Researcher: The target is an anti-sigma factor antagonist from Bacillaceae, or possibly one domain of it. The site is a mostly helical surface with adjoining loops, mixing nonpolar and charged side chains.

Target sequence: MSLTIDMLKEGSQMTLYVKGVLDISTTKILDQTLEEIGNIDQLVVDLEGLEFIDSTGVGSIINAIRLSEKQKCKLKLQGMNPMIHDIFDTLGVYYILETVQKEIV

Starting minibinder, 78 residues: MDDDDEEEEIRRIKEDWLELAERLWDWLDEFLERRGSSDEALEEVRRQRGRSLKRLNNDGAEIFLELYRKEREKREKQ

Predicted complex (target, then binder):
Amino acid sequence: MSLTIDMLKEGSQMTLYVKGVLDISTTKILDQTLEEIGNIDQLVVDLEGLEFIDSTGVGSIINAIRLSEKQKCKLKLQGMNPMIHDIFDTLGVYYILETVQKEIV
Amino acid sequence: MDDDDEEEEIRRIKEDWLELAERLWDWLDEFLERRGSSDEALEEVRRQRGRSLKRLNNDGAEIFLELYRKEREKREKQ
Repeated sequence: MSLTIDMLKEGSQMTLYVKGVLDISTTKILDQTLEEIGNIDQLVVDLEGLEFIDSTGVGSIINAIRLSEKQKCKLKLQGMNPMIHDIFDTLGVYYILETVQKEIV
Repeated sequence: MDDDDEEEEIRRIKEDWLELAERLWDWLDEFLERRGSSDEALEEVRRQRGRSLKRLNNDGAEIFLELYRKEREKREKQ
């Protein structure tokens, strides 16, 4: 399997451990997982196990941001290695996340 | 040759990421407009968009190519 997602619920926080390759062939796995979360106060997407991401994969990360807005929950991205971090920073993912989160609260 | 193939791959990769970036920033702009955000907030988003797209054009290909090279290396070891 090229992508696996381990889910950990701790009270009203859900953590998704995304492992492997997040690309056009696997993004549906993350999108479907996001649909299954239910009502929570905080969603954490942990990318420590992420080995590769393409532009379609980043689109699914943005879907998590959209979900956090729709459900009025806090979203945190963590575990990015330096290369993923540079991609997110350059694309404006962090700015978009912060801006959307301000509008929720 | 291999160099020509790599240049075409680099161009395609850059185009894919630029298209994504434009969709992301369009979405944010529309999100804030629907919420009735101030002109000042919308202008700040557009300034940040400009900085992001400039970085993608200047530095983005190198960053993305490093990612794809590492994935290629993993495949060759399997």

Modeller: The binder lays two helices across that site. All structures and outcomes here are computed predictions, not measurements.

Researcher: Mutations always refer to the binder, and the parent is the best design so far. What does p.Asp16His + p.Trp17Arg + p.Arg55Gln do?

Modeller: It ranks far lower. In the parent, Asp16 grazes target Ser55, Trp17 on helix 1 nestles against target Val58, Ile87 and Leu91, and Arg55 on helix 2 pairs with target Asp89. The mutant cannot be placed reliably, so a charge among nonpolar residues and a lost salt bridge are only plausible causes.

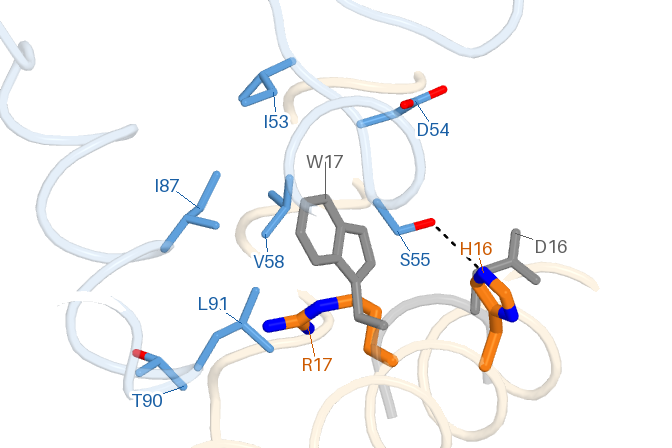
Mutations p.Trp17Arg + p.Asp16His near target Ser55, Ile87 and Leu91, with old side chains gray, new ones orange and target residues blue. Only one of the repeated predictions is pictured each time, with dashes for its possible hydrogen bonds; the text follows the consensus of the predictions, so the two can differ.

Researcher: And p.Gln48Glu + p.Glu71Ile?

Modeller: The pair is predicted to be harmless, and the parent stays. Both helix 2 positions keep their partners, target Tyr95 and Phe52 respectively.

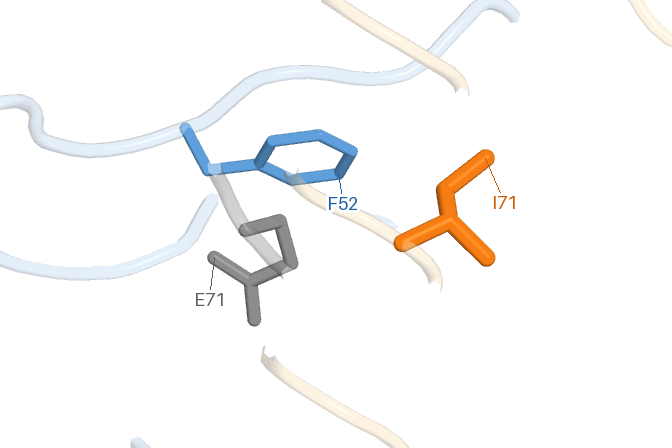
Mutation p.Glu71Ile beside target Phe52, with the old binder overlaid on the new pose.

Researcher: What about p.Leu24Phe + p.Arg35Pro + p.Lys70Arg?

Modeller: It comes out far behind in the prediction. Binder Phe24 reaches more nonpolar surface and Arg70 still meets target Met83, but Pro35 loses the salt bridges to target Glu69 and Glu103. Proline may also distort helix 1, though no mutation is isolated here.

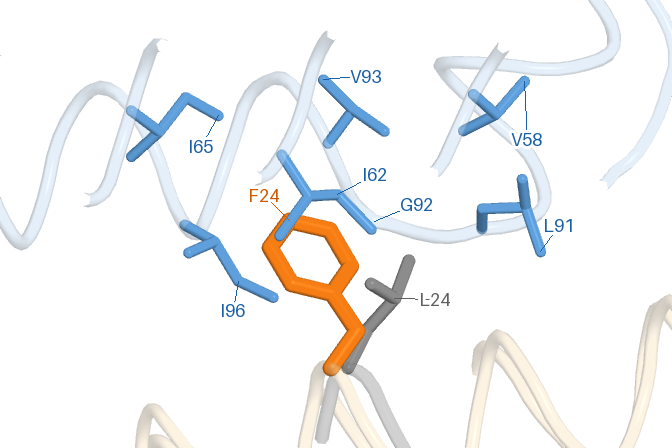
Mutation p.Leu24Phe among target Ile62, Ile65, Val93 and Ile96.

Researcher: How does p.Trp17Phe + p.Gln48Ala + p.Glu71Lys fare?

Modeller: It ranks higher and becomes the parent. Binder Phe17 loses target Val58 but keeps Ile87 and Leu91, while Ala48 and Lys71 retain target Tyr95 and Phe52. Binder Ile63 gains target Ile87 and Thr90. Smaller side chains at 17 and 48 may let the helices settle better, but the gain belongs to the set.

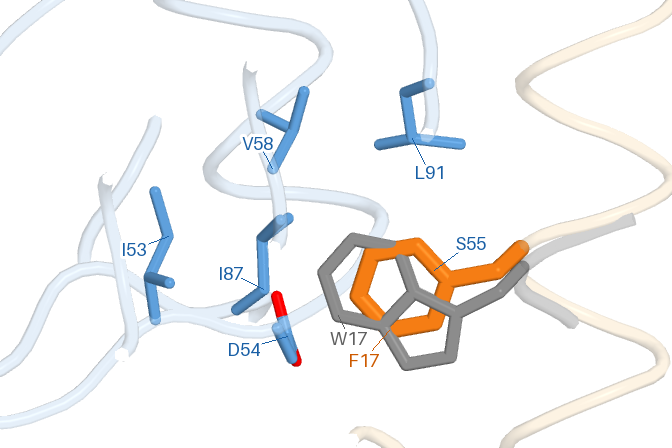
Mutation p.Trp17Phe near target Val58, Ile87 and Leu91.

Researcher: And p.Val45Gln + p.Leu56Gln?

Modeller: This mutant is predicted to bind more weakly. Position 45 still only brushes target Tyr95. Binder Gln56 puts a polar amide where leucine met target Thr90 and Leu91, probably a poorer match, and binder Arg55 loses its hydrogen bond to that threonine.

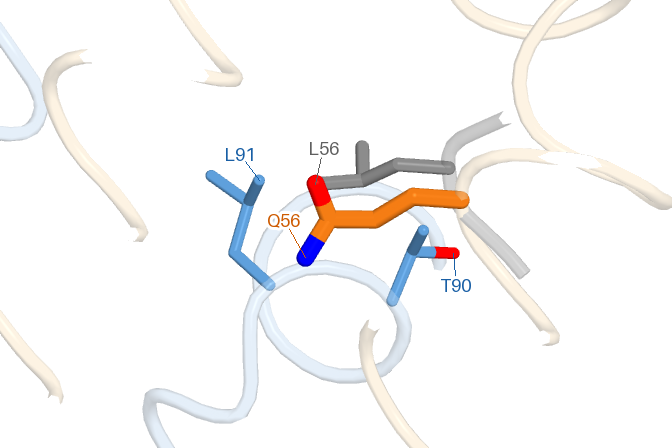
Mutation p.Leu56Gln beside target Thr90 and Leu91.

Researcher: What happens with p.Trp25Phe + p.Glu44Asp?

Modeller: It comes out ahead in the prediction, and both mutations carry forward. Binder Phe25 gives up tryptophan's hydrogen bond to the target Leu91 backbone but stays against Tyr95 and Ile96. Binder Asp44 hydrogen-bonds to target Tyr95, which glutamate hardly reached, and binder Leu20 and Leu24 now touch target Leu91. Either mutation could be responsible.

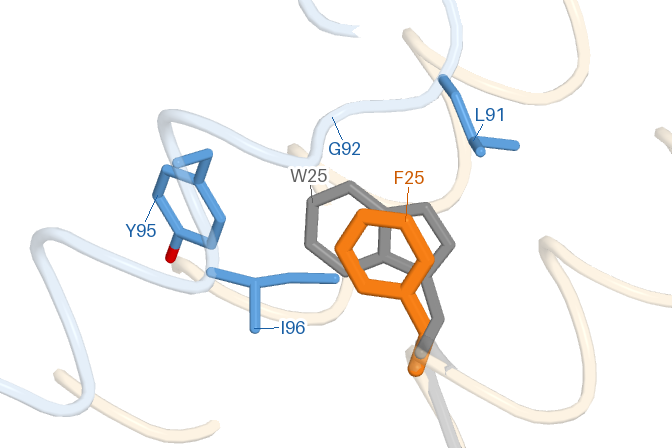
Mutation p.Trp25Phe near target Leu91, Tyr95 and Ile96.

Researcher: What about p.Leu20Gln + p.Ala21Ile + p.Glu62Arg?

Modeller: It ranks lower. Binder Gln20 bonds to the target Ser55 backbone, Ile21 meets target Leu91, and Arg62 pairs with target Asp86. However, binder positions 20, 24 and 52 lose their hold on that leucine, which may outweigh the additions.

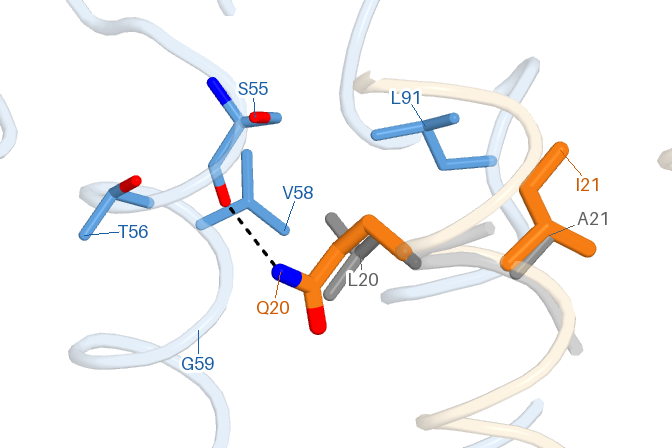
Mutations p.Leu20Gln + p.Ala21Ile near target Ser55, Val58 and Leu91.

Researcher: And p.Asp59Phe + p.Tyr68Asp?

Modeller: Together they are predicted to be harmful. Neither position has a steady partner in the parent. Binder Phe59 gains target Thr90, but binder Leu20, Leu24 and Ser52 lose their contacts with target Leu91, suggesting a shifted fit.

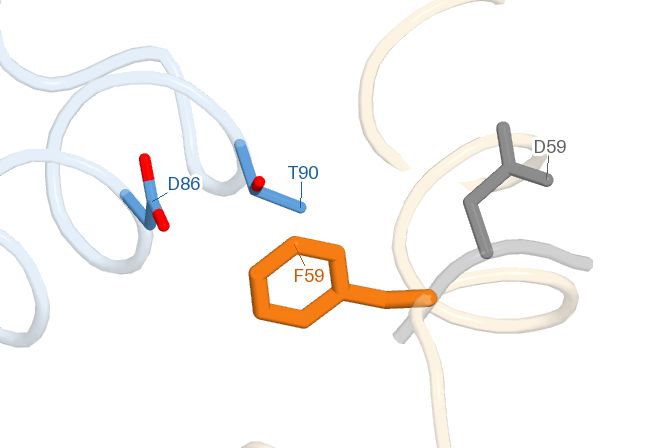
Mutation p.Asp59Phe near target Asp86 and Thr90.

Researcher: How about p.Leu24Ala + p.Arg35Lys + p.Gln78Asn?

Modeller: It ranks about level, so the parent stays. Binder Ala24 keeps only target Ile62, Lys35 keeps the salt bridge to target Glu69 but not Glu103, and the terminal residue remains unengaged. New contacts from binder Phe17, Leu20 and Ala21 may compensate.

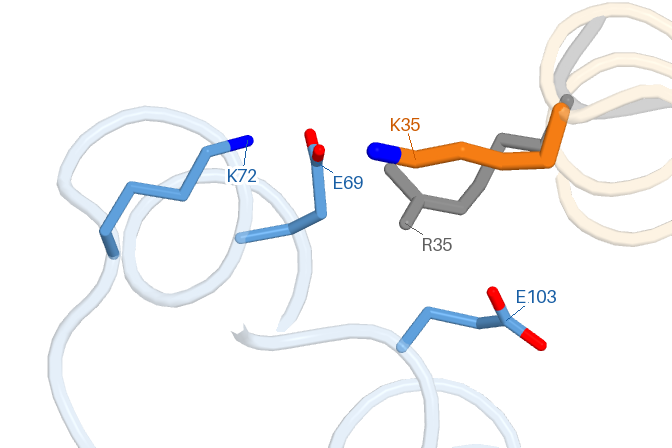
Mutation p.Arg35Lys near target Glu69, Lys72 and Glu103.

Researcher: What does p.Phe17Ile + p.Arg55Ile do?

Modeller: It is predicted to bind far more weakly. Binder Ile17 only skims target Leu91, where the ring also reached Ser55 and Ile87. Binder Ile55 touches target Thr90 but cannot pair with Asp89. Both losses could matter.

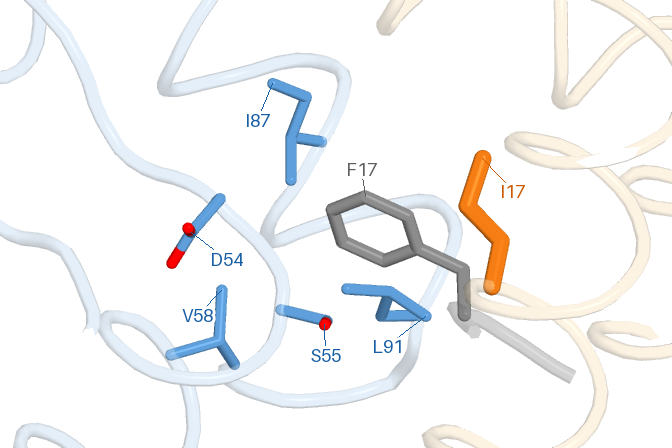
Mutation p.Phe17Ile near target Ser55, Ile87 and Leu91.

Researcher: And p.Asp2Ser + p.Arg55Lys?

Modeller: This is predicted to be harmless, though it is not kept. Position 2 has no steady target contact, and binder Lys55 preserves the salt bridge to target Asp89. Positive charge seems sufficient there, even without arginine's backbone hydrogen bond.

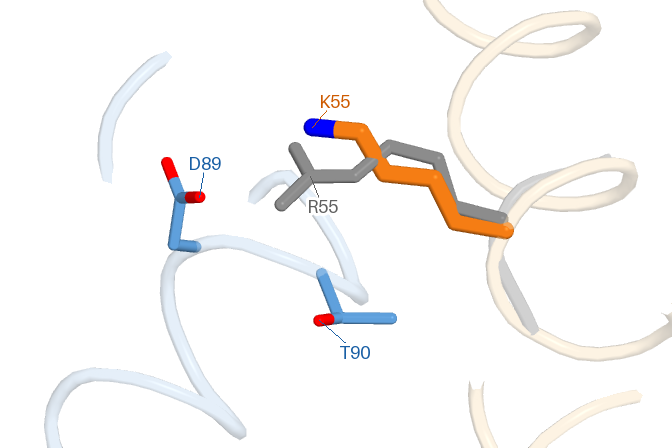
Mutation p.Arg55Lys beside target Asp89 and Thr90.

Researcher: What about p.Leu32Met + p.Leu67Tyr?

Modeller: The prediction puts it behind. Binder Met32 keeps target Thr99 and adds Glu103, while binder Tyr67 leaves target Met83 and Ile87 for Phe52 and Asp54. The larger, more polar ring may not fit where leucine sat.

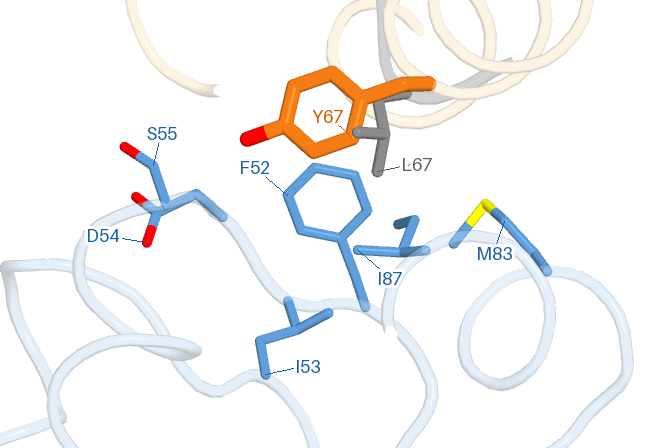
Mutation p.Leu67Tyr among target Phe52, Asp54, Met83 and Ile87.

Researcher: How does p.Phe25Tyr + p.Val45Ile fare?

Modeller: It ranks about the same, leaving the parent in place. Binder Tyr25 keeps the ring contacts and restores a hydrogen bond to the target Leu91 backbone, while binder Ile45 eases away from target Tyr95. The added bond brings no net gain in this pairing.

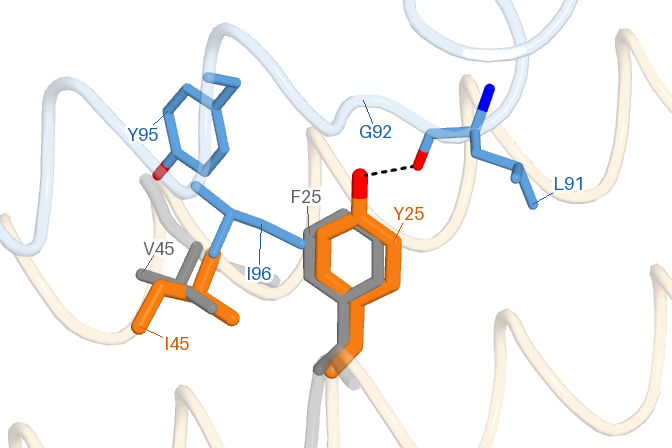
Mutations p.Phe25Tyr + p.Val45Ile near target Leu91, Tyr95 and Ile96.

Researcher: And p.Val45Lys + p.Ala48Ser + p.Leu67Ile?

Modeller: Weaker binding is predicted. Binder Lys45 trades packing against target Tyr95 for a backbone hydrogen bond, and Ser48 stays beside that ring. Binder Ile67 keeps target Met83 but swaps Ile87 for Phe52. Added polarity around the tyrosine or the changed shape at 67 could be the cost.

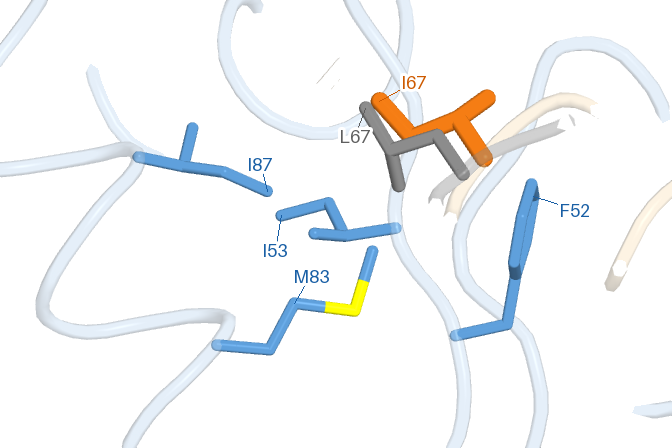
Mutation p.Leu67Ile among target Phe52, Met83 and Ile87.

Researcher: What happens with p.Val45Trp + p.Ala48Phe?

Modeller: It ranks far lower. Both new rings touch target Tyr95, as the smaller residues did, but binder Leu20 and Leu24 lose target Leu91, and Leu24 also loses target Ile96. Bulk on helix 2 may lever helix 1 out of position.

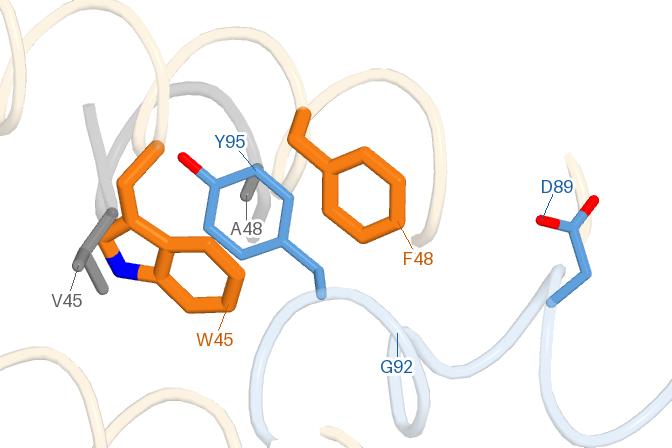
Mutations p.Ala48Phe + p.Val45Trp near target Gly92 and Tyr95.

Researcher: How about p.Ser52Asn + p.Ile63Ser?

Modeller: The pair is predicted to be harmful. Position 52 shifts its hydrogen bonding from the backbone of target Leu91 to that of Asp89 and Thr90. Binder Ser63 bonds to target Asp86 but gives up Ile87. The new polar contacts apparently do not repay what is lost.

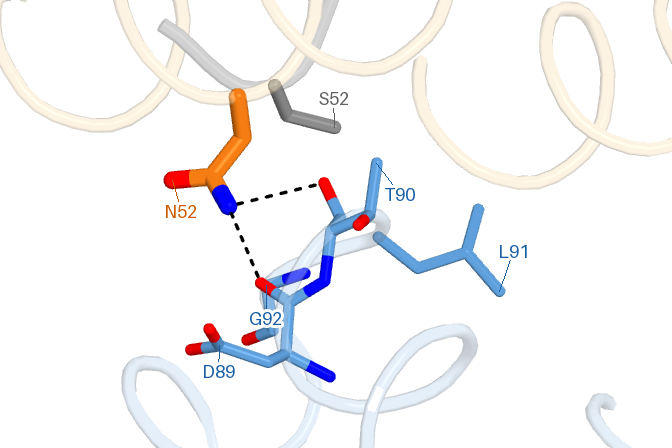
Mutation p.Ser52Asn near target Asp89, Thr90 and Leu91.

Researcher: And p.Phe25Val + p.Ala48Val + p.Leu56Phe?

Modeller: It comes out far behind in the prediction. Binder Val25 no longer reaches target Tyr95 or Ile96. Binder Val48 keeps that tyrosine, and Phe56 gains target Leu91 as binder Leu20 and Leu24 lose it. The missing ring at 25 is a likely cause, though added bulk elsewhere may contribute.

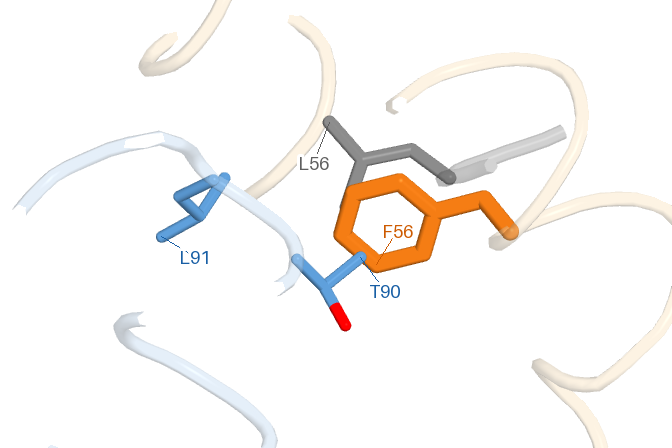
Mutation p.Leu56Phe beside target Thr90 and Leu91.

Researcher: Which design ranks highest overall?

Modeller: The one carrying p.Trp17Phe + p.Trp25Phe + p.Glu44Asp + p.Gln48Ala + p.Glu71Lys. It is predicted to bind more tightly than the start, with a confidently modelled interface.

Its sequence: MDDDDEEEEIRRIKEDFLELAERLFDWLDEFLERRGSSDEALEDVRRARGRSLKRLNNDGAEIFLELYRKKREKREKQ

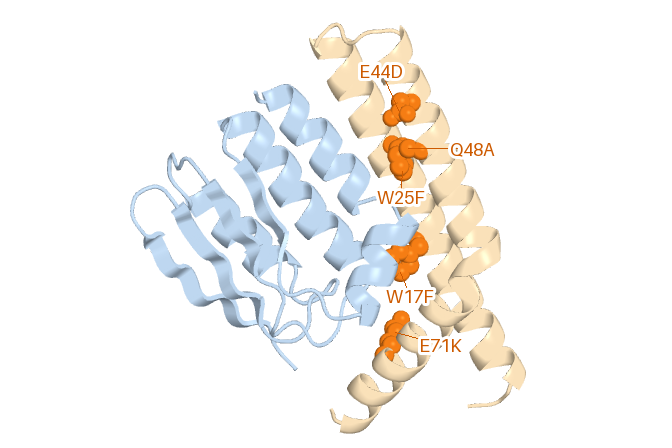
The final complex, with the target pale blue, the binder pale orange and side chains that differ from the start as orange spheres.

Researcher: What does this target want from a binder?

Modeller: Since mutations came in groups, preferences at single positions are inferences. The predictions favor nonpolar cover over target Ile87, Leu91, Tyr95 and Ile96. On the binder, that means aromatic rings at 17 and 25, leucines at 20, 56 and 67, and isoleucine at 63, while 24 can tolerate alanine. Around target Tyr95, they favor compact residues at binder 45 and 48, with Asp44 supplying a hydrogen bond.

They also favor binder Ser52 against the target Leu91 backbone, and arginine or lysine at binder 35 and 55, facing target Glu69 and Asp89. They disfavor polar replacements in the nonpolar core, large rings at 45 and 48 together, and proline at 35. Extra hydrogen bonds or salt bridges seem a poor trade when the existing fit around target Ile87 and Leu91 loosens.